The target is a type II toxin-antitoxin system RelE/ParE family toxin from Gammaproteobacteria.

Target sequence: MKLDIRVRPAAESDVEELFHWYEEQSPGLGRRFVNELDVVYARIQVTPRIYATLYRGIRRAMLKRFPVGVFYVEKESVVKVVAVNHLARNPSVWQRRN

Starting antibody Fv, numbered sequentially along each chain: VH: EVKLLESGPGLVAPSESLSITCTISGFSRTKYLASWIRQPPGKGLEWLGVIYSNGKTYFNSLFKSRLSITRDNSKSQVFLEMDSLQTDDTAMYYCAKVTVWYYIDYWGQGTSVTVSS VL: EIVMTQSPKFMSTSIGDRVNITCKATQNVGNKVTWYQQKPGQSPQALIFLATNRFTGVPARFTGSGSGTDFTLTINNVKSEDLADYFCLQSYNAVQTFGSGTKLEIK

All structures and effects described here are computed predictions, and none has been measured in an experiment.

## Trial 1: VH S53T

VH S53T, in CDR-H2, left predicted affinity essentially unchanged. The serine had hydrogen-bonded to target H20, whereas threonine only grazed it. The extra methyl group seemed tolerable but brought no advantage, and the starting design remained the template.

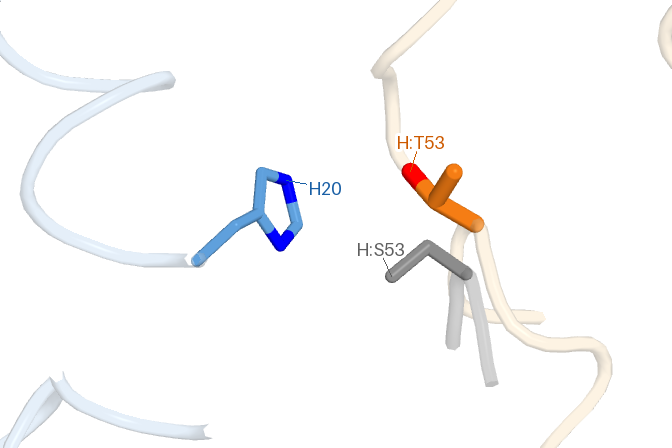
VH S53T beside target H20, with the old side chain in gray, the new one in orange and target residues in blue. Here and below, any dashes link polar atoms that lie close in one sampled model; the description keeps to bonds found in a majority of the models.

## Trial 2: VH V100N

With VH V100N, in CDR-H3, predicted affinity fell. The valine had rested against target E16, F19 and V34, and the variant could not be placed reliably on the target. A polar amide may be a poor match for this largely hydrophobic spot. Valine was kept.

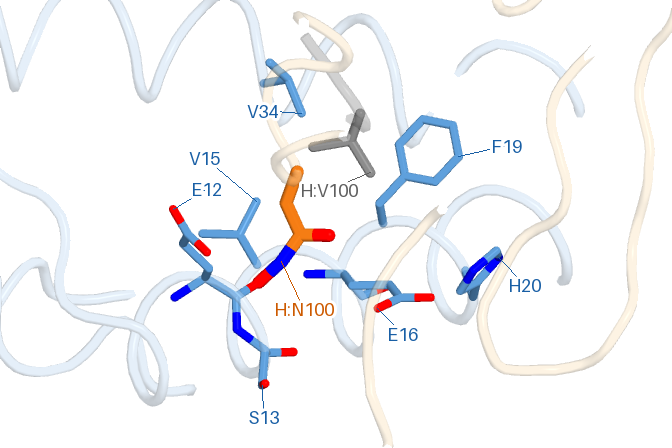
VH V100N with nearby target residues, including E16, F19 and V34.

## Trial 3: VH Y32H

The CDR-H1 substitution VH Y32H made no appreciable difference to predicted affinity. Tyrosine had only brushed target H20, and histidine made no consistent contact, so there was apparently little direct interaction to lose. The template stayed as it was.

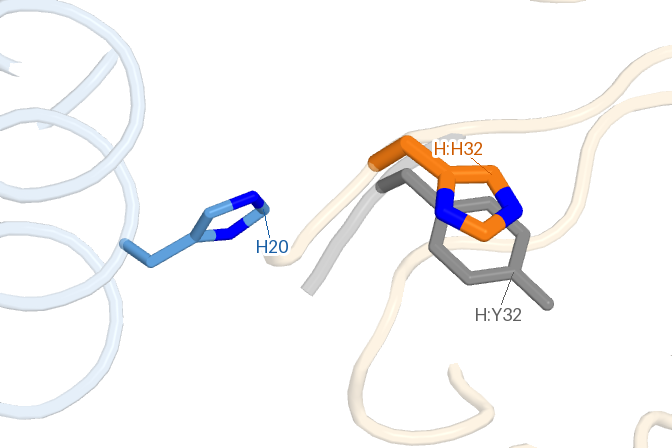
VH Y32H near target H20.

## Trial 4: VH V100S

Predicted affinity held about level with VH V100S. Serine replaced the valine's packing with faint contacts to target V15, E16 and V34. Elsewhere, VH Y52 settled against target F19, and VL S91 and N93 gained backbone hydrogen bonds to target R31, while VL R54 lost its salt bridge to target D4. The gains may have offset the losses, but serine was not adopted.

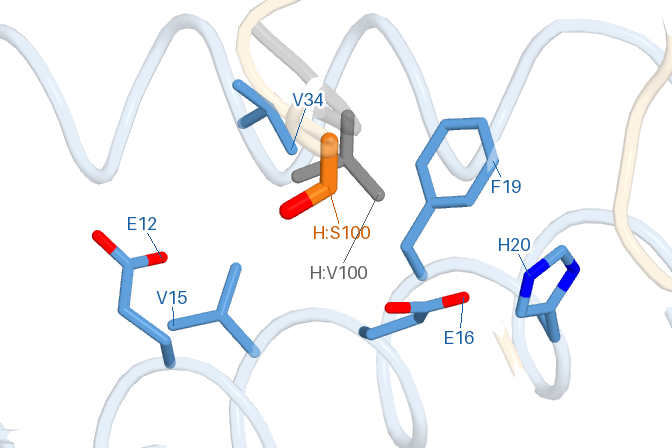
VH V100S with surrounding target residues, including V15, E16 and V34.

## Trial 5: VH V100M

VH V100M was expected to reduce affinity. The valine's fit against target E16, F19 and V34 gave way to a complex with no dependable orientation. Since hydrophobic methionine and polar asparagine both did worse while small serine was tolerated, size may matter more here than polarity. Valine stayed.

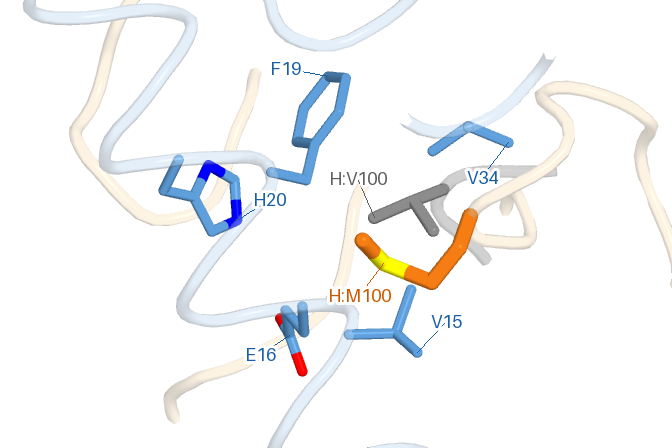
VH V100M among target V15, E16, F19, H20 and V34.

## Trial 6: VL A94P

Predicted affinity rose with VL A94P, in CDR-L3. Alanine had made no lasting contact, but the proline ring lay against target R31, and VH Y52 gained packing on target F19. Proline may both stiffen the loop and offer a nonpolar surface to the arginine's long side chain. This variant became the template.

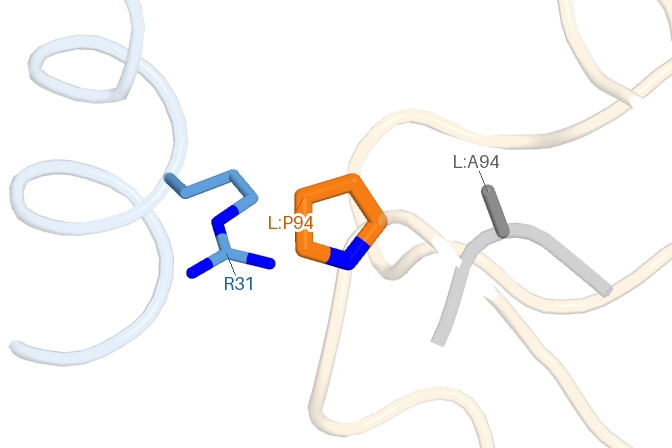
VL A94P next to target R31.

## Trial 7: VH Y32L

VH Y32L lowered predicted affinity. Like histidine, leucine lacked the tyrosine's light touch on target H20. This time other interactions also disappeared: VH Y52 against target F19, the VH S53 hydrogen bond to target H20, and the VL Y92 backbone hydrogen bond to target R31. A flat ring, which histidine preserved, may help support the binding loops. Tyrosine was retained.

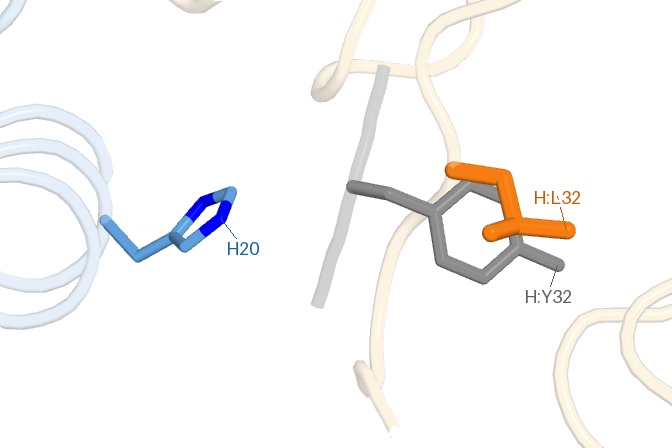
VH Y32L near target H20.

## Trial 8: VL N93T

The CDR-L3 substitution VL N93T was expected to reduce affinity. Asparagine and threonine both made only marginal contact with target R31, so the contacts did not account for the drop. The template was unchanged.

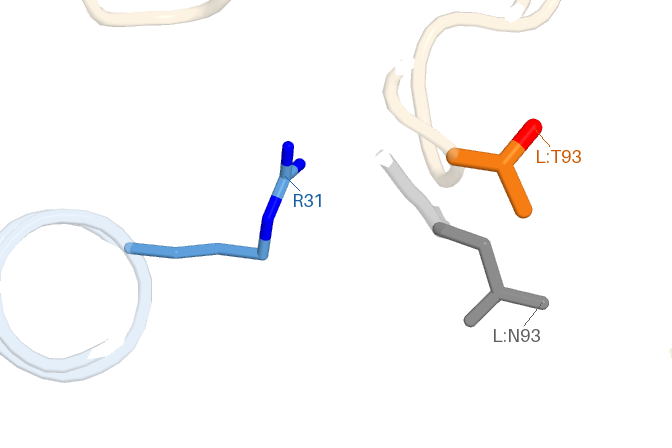
VL N93T beside target R31.

## Trial 9: VL N93R

With VL N93R, predicted affinity fell. Arginine skimmed target R31 just as asparagine had. Repulsion between the positive charges is conceivable, but could not explain the decline with neutral threonine. Asparagine was kept.

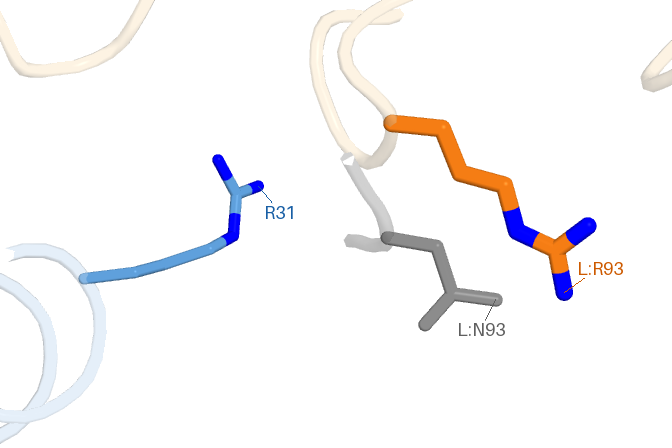
VL N93R beside target R31.

## Trial 10: VL K32N

VL K32N, in CDR-L1, caused a large fall in predicted affinity. The lysine had hydrogen-bonded to target N35 and formed a salt bridge with target D38, and the variant's position on the target was uncertain. Shorter and uncharged, asparagine probably could not replace that ionic anchor. Lysine stayed in the template.

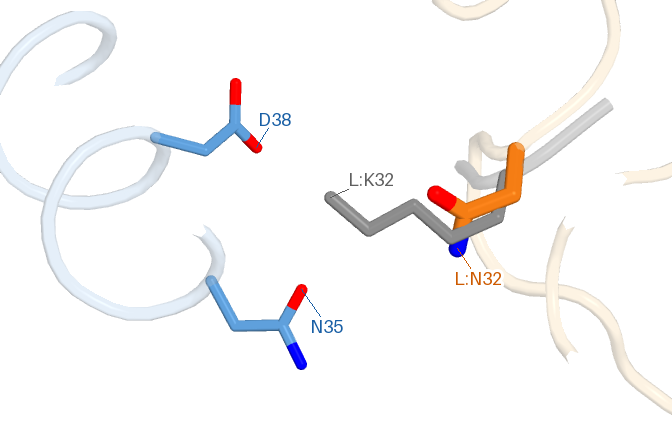
VL K32N with target N35 and D38.

## Trial 11: VH R29E

Predicted affinity dropped steeply with VH R29E, in CDR-H1. The arginine had lain against target E16 and formed a salt bridge with it, while the variant yielded no trustworthy binding geometry. Reversing the charge likely turned attraction into repulsion along this acidic helix. Arginine was retained.

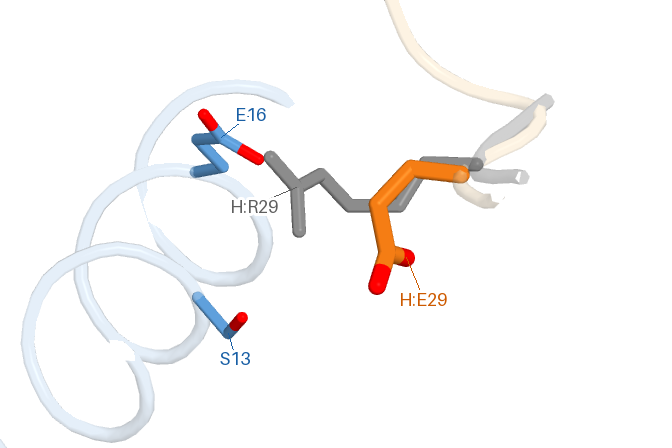
VH R29E laid onto the template's pose, with target S13 and E16.

## Trial 12: VH S53R

VH S53R was expected to reduce affinity greatly. Serine had hydrogen-bonded to target H20, but with arginine no convincing complex emerged. Given that threonine was tolerated, the likely problem was bulk or charge beside the histidine, despite the acidic target residues nearby. Serine was kept.

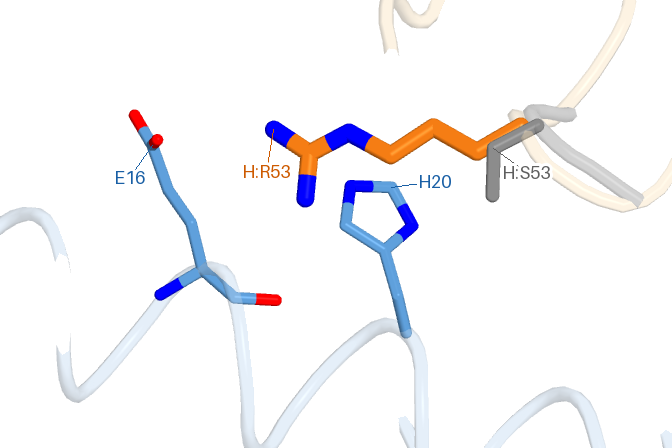
VH S53R laid onto the template's pose, with target E16 and H20.

## Trial 13: VH L33Q

The CDR-H1 substitution VH L33Q lowered predicted affinity. Leucine had packed against target F19, whereas glutamine only grazed target F19 and H20. The antibody shifted, losing the VH R29 salt bridge to target E16 and the VL P94 contact with target R31. A nonpolar partner for the phenylalanine ring appeared to help seat the Fv, and leucine remained.

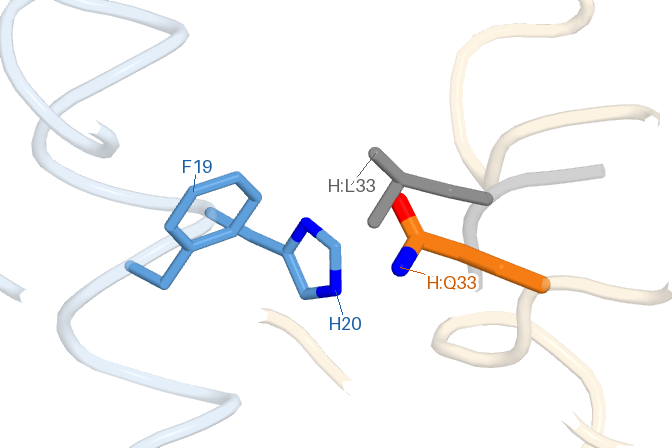
VH L33Q with target F19 and H20.

## Trial 14: VL N93V

For VL N93V, predicted affinity declined. Valine, like asparagine, scarcely reached target R31. VH Y32 gained a backbone hydrogen bond to target H20 and VH V100 met target V15, but VH W101 lost its packing on target L37, as did VL P94 on target R31. With threonine, arginine and valine all doing worse, asparagine may be favoring a useful CDR-L3 shape. It stayed in the template.

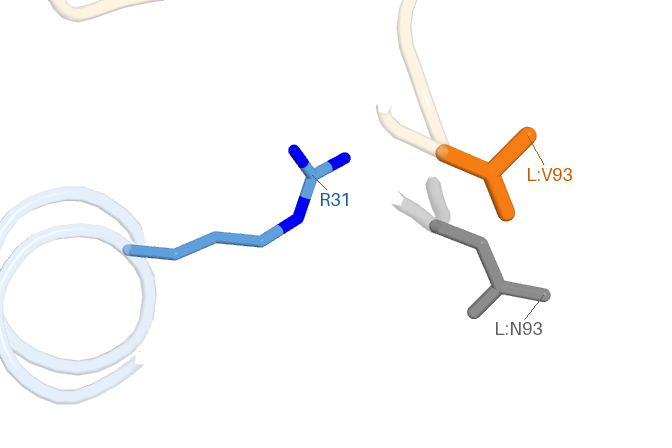
VL N93V beside target R31.

## Trial 15: VH K56R

VH K56R, in CDR-H2, was expected to enhance affinity. Lysine had found no stable partner, whereas arginine formed a salt bridge with target E23 and rested against P27 in a target loop. The charge was the same, so the gain probably came from the reach and flat shape of the guanidinium group. The substitution joined VL A94P in the template.

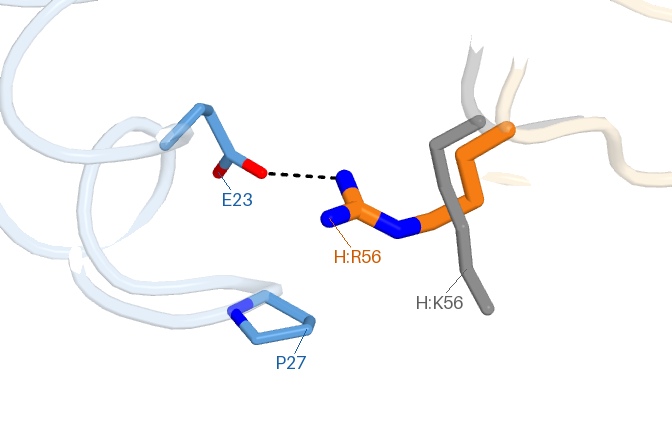
VH K56R with target E23 and P27.

## Trial 16: VH Y102F

With VH Y102F, in CDR-H3, predicted affinity rose sharply. Both rings packed against target F19 and R31, so the contacts alone did not explain the gain. One possibility is that the tyrosine hydroxyl had been partly buried without a good hydrogen-bond partner, a cost that phenylalanine would avoid. This variant became the template.

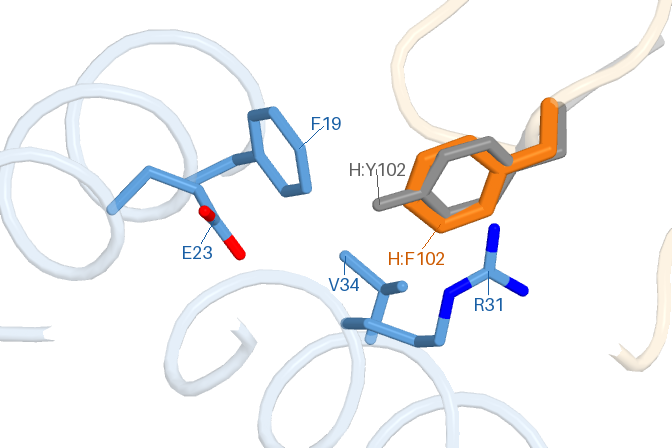
VH Y102F among target F19, E23, R31 and V34.

## Trial 17: VL S91K

VL S91K, in CDR-L3, brought a steep fall in predicted affinity. The position kept its backbone hydrogen bond to target R31, and VL N93 gained one too. At target D38, VL L50 came into contact while VL N31 lost its hydrogen bond. A long, positive side chain may have crowded the region or disturbed the polar partners of that aspartate, though the contacts left the size of the loss unexplained. Serine was retained.

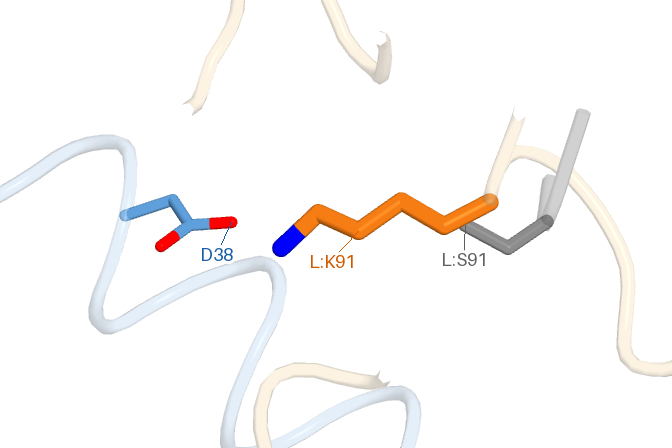
VL S91K with target D38.

## Trial 18: VH W101L

The CDR-H3 substitution VH W101L was expected to reduce affinity substantially. Tryptophan had hydrogen-bonded to target E12 and spread across target V15, V34, L37, D38 and Y41, whereas leucine merely brushed target V34 and D38. VL N31 lost its hydrogen bond to target D38. New contacts from VL L50, T52 and N53 to target D38, K2 and Q45, respectively, did not compensate. Leucine probably lacked the area to cover this patch, and it has no side-chain hydrogen-bond donor. Tryptophan was kept.

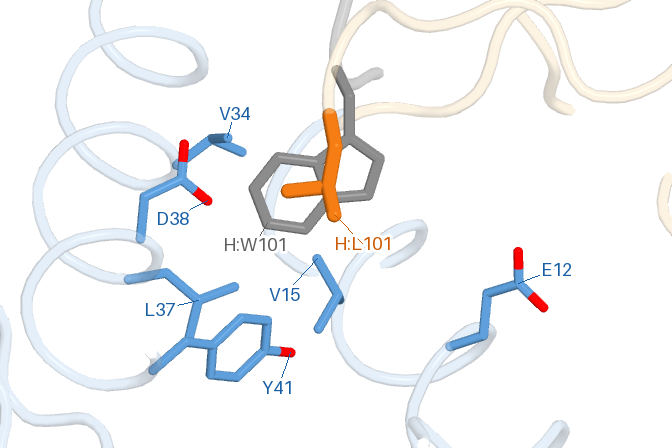
VH W101L with target E12, V15, V34, L37, D38 and Y41.

## The resulting design

The best design was the template from trial 16, carrying VL A94P + VH K56R + VH Y102F. Its predicted affinity was far above that of the starting design, and its interface was modelled with confidence.

Final sequence: VH: EVKLLESGPGLVAPSESLSITCTISGFSRTKYLASWIRQPPGKGLEWLGVIYSNGRTYFNSLFKSRLSITRDNSKSQVFLEMDSLQTDDTAMYYCAKVTVWFYIDYWGQGTSVTVSS VL: EIVMTQSPKFMSTSIGDRVNITCKATQNVGNKVTWYQQKPGQSPQALIFLATNRFTGVPARFTGSGSGTDFTLTINNVKSEDLADYFCLQSYNPVQTFGSGTKLEIK

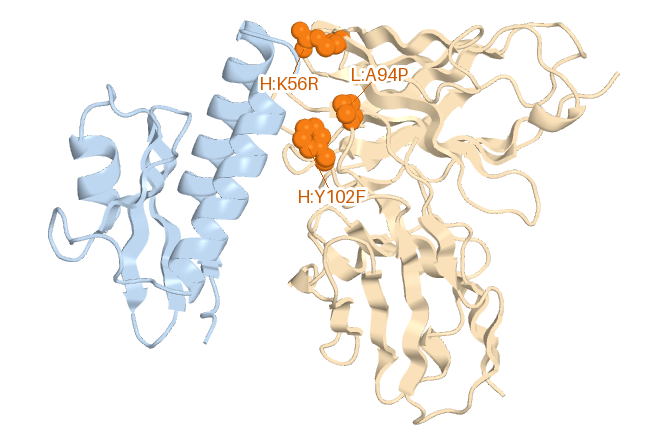
The whole final complex, with the target in pale blue, the antibody in pale orange and the side chains that differ from the start as orange spheres.

## What the target wants from a binder

The predictions favored a hydrophobic center set against the target's helices. It needed a broad tryptophan at VH 101 over target V15, V34, L37 and Y41, phenylalanine rather than tyrosine at VH 102 against target F19 and R31, and a nonpolar leucine at VH 33 on target F19. VH 100 suited a compact residue, either valine or serine.

Around that center, the predictions favored positive side chains matched to particular target acids: VH R29 to E16, VH R56 to E23 and VL K32 to D38. VH K31 also paired with target E24, although it was never varied. Target R31 was best met by CDR-L3 backbone hydrogen bonds and a proline at VL 94, with asparagine kept at VL 93. Near target H20, serine or threonine suited VH 53, and an aromatic ring suited VH 32.

The predictions argued against removing or reversing the charges that anchor target E16 and D38, shrinking the tryptophan, making VH 33 polar or enlarging VH 100. They also disfavored long, basic residues in place of the serines at VH 53 and VL 91, which suggests that positive charge helps on this acidic surface only where it has both room and a partner.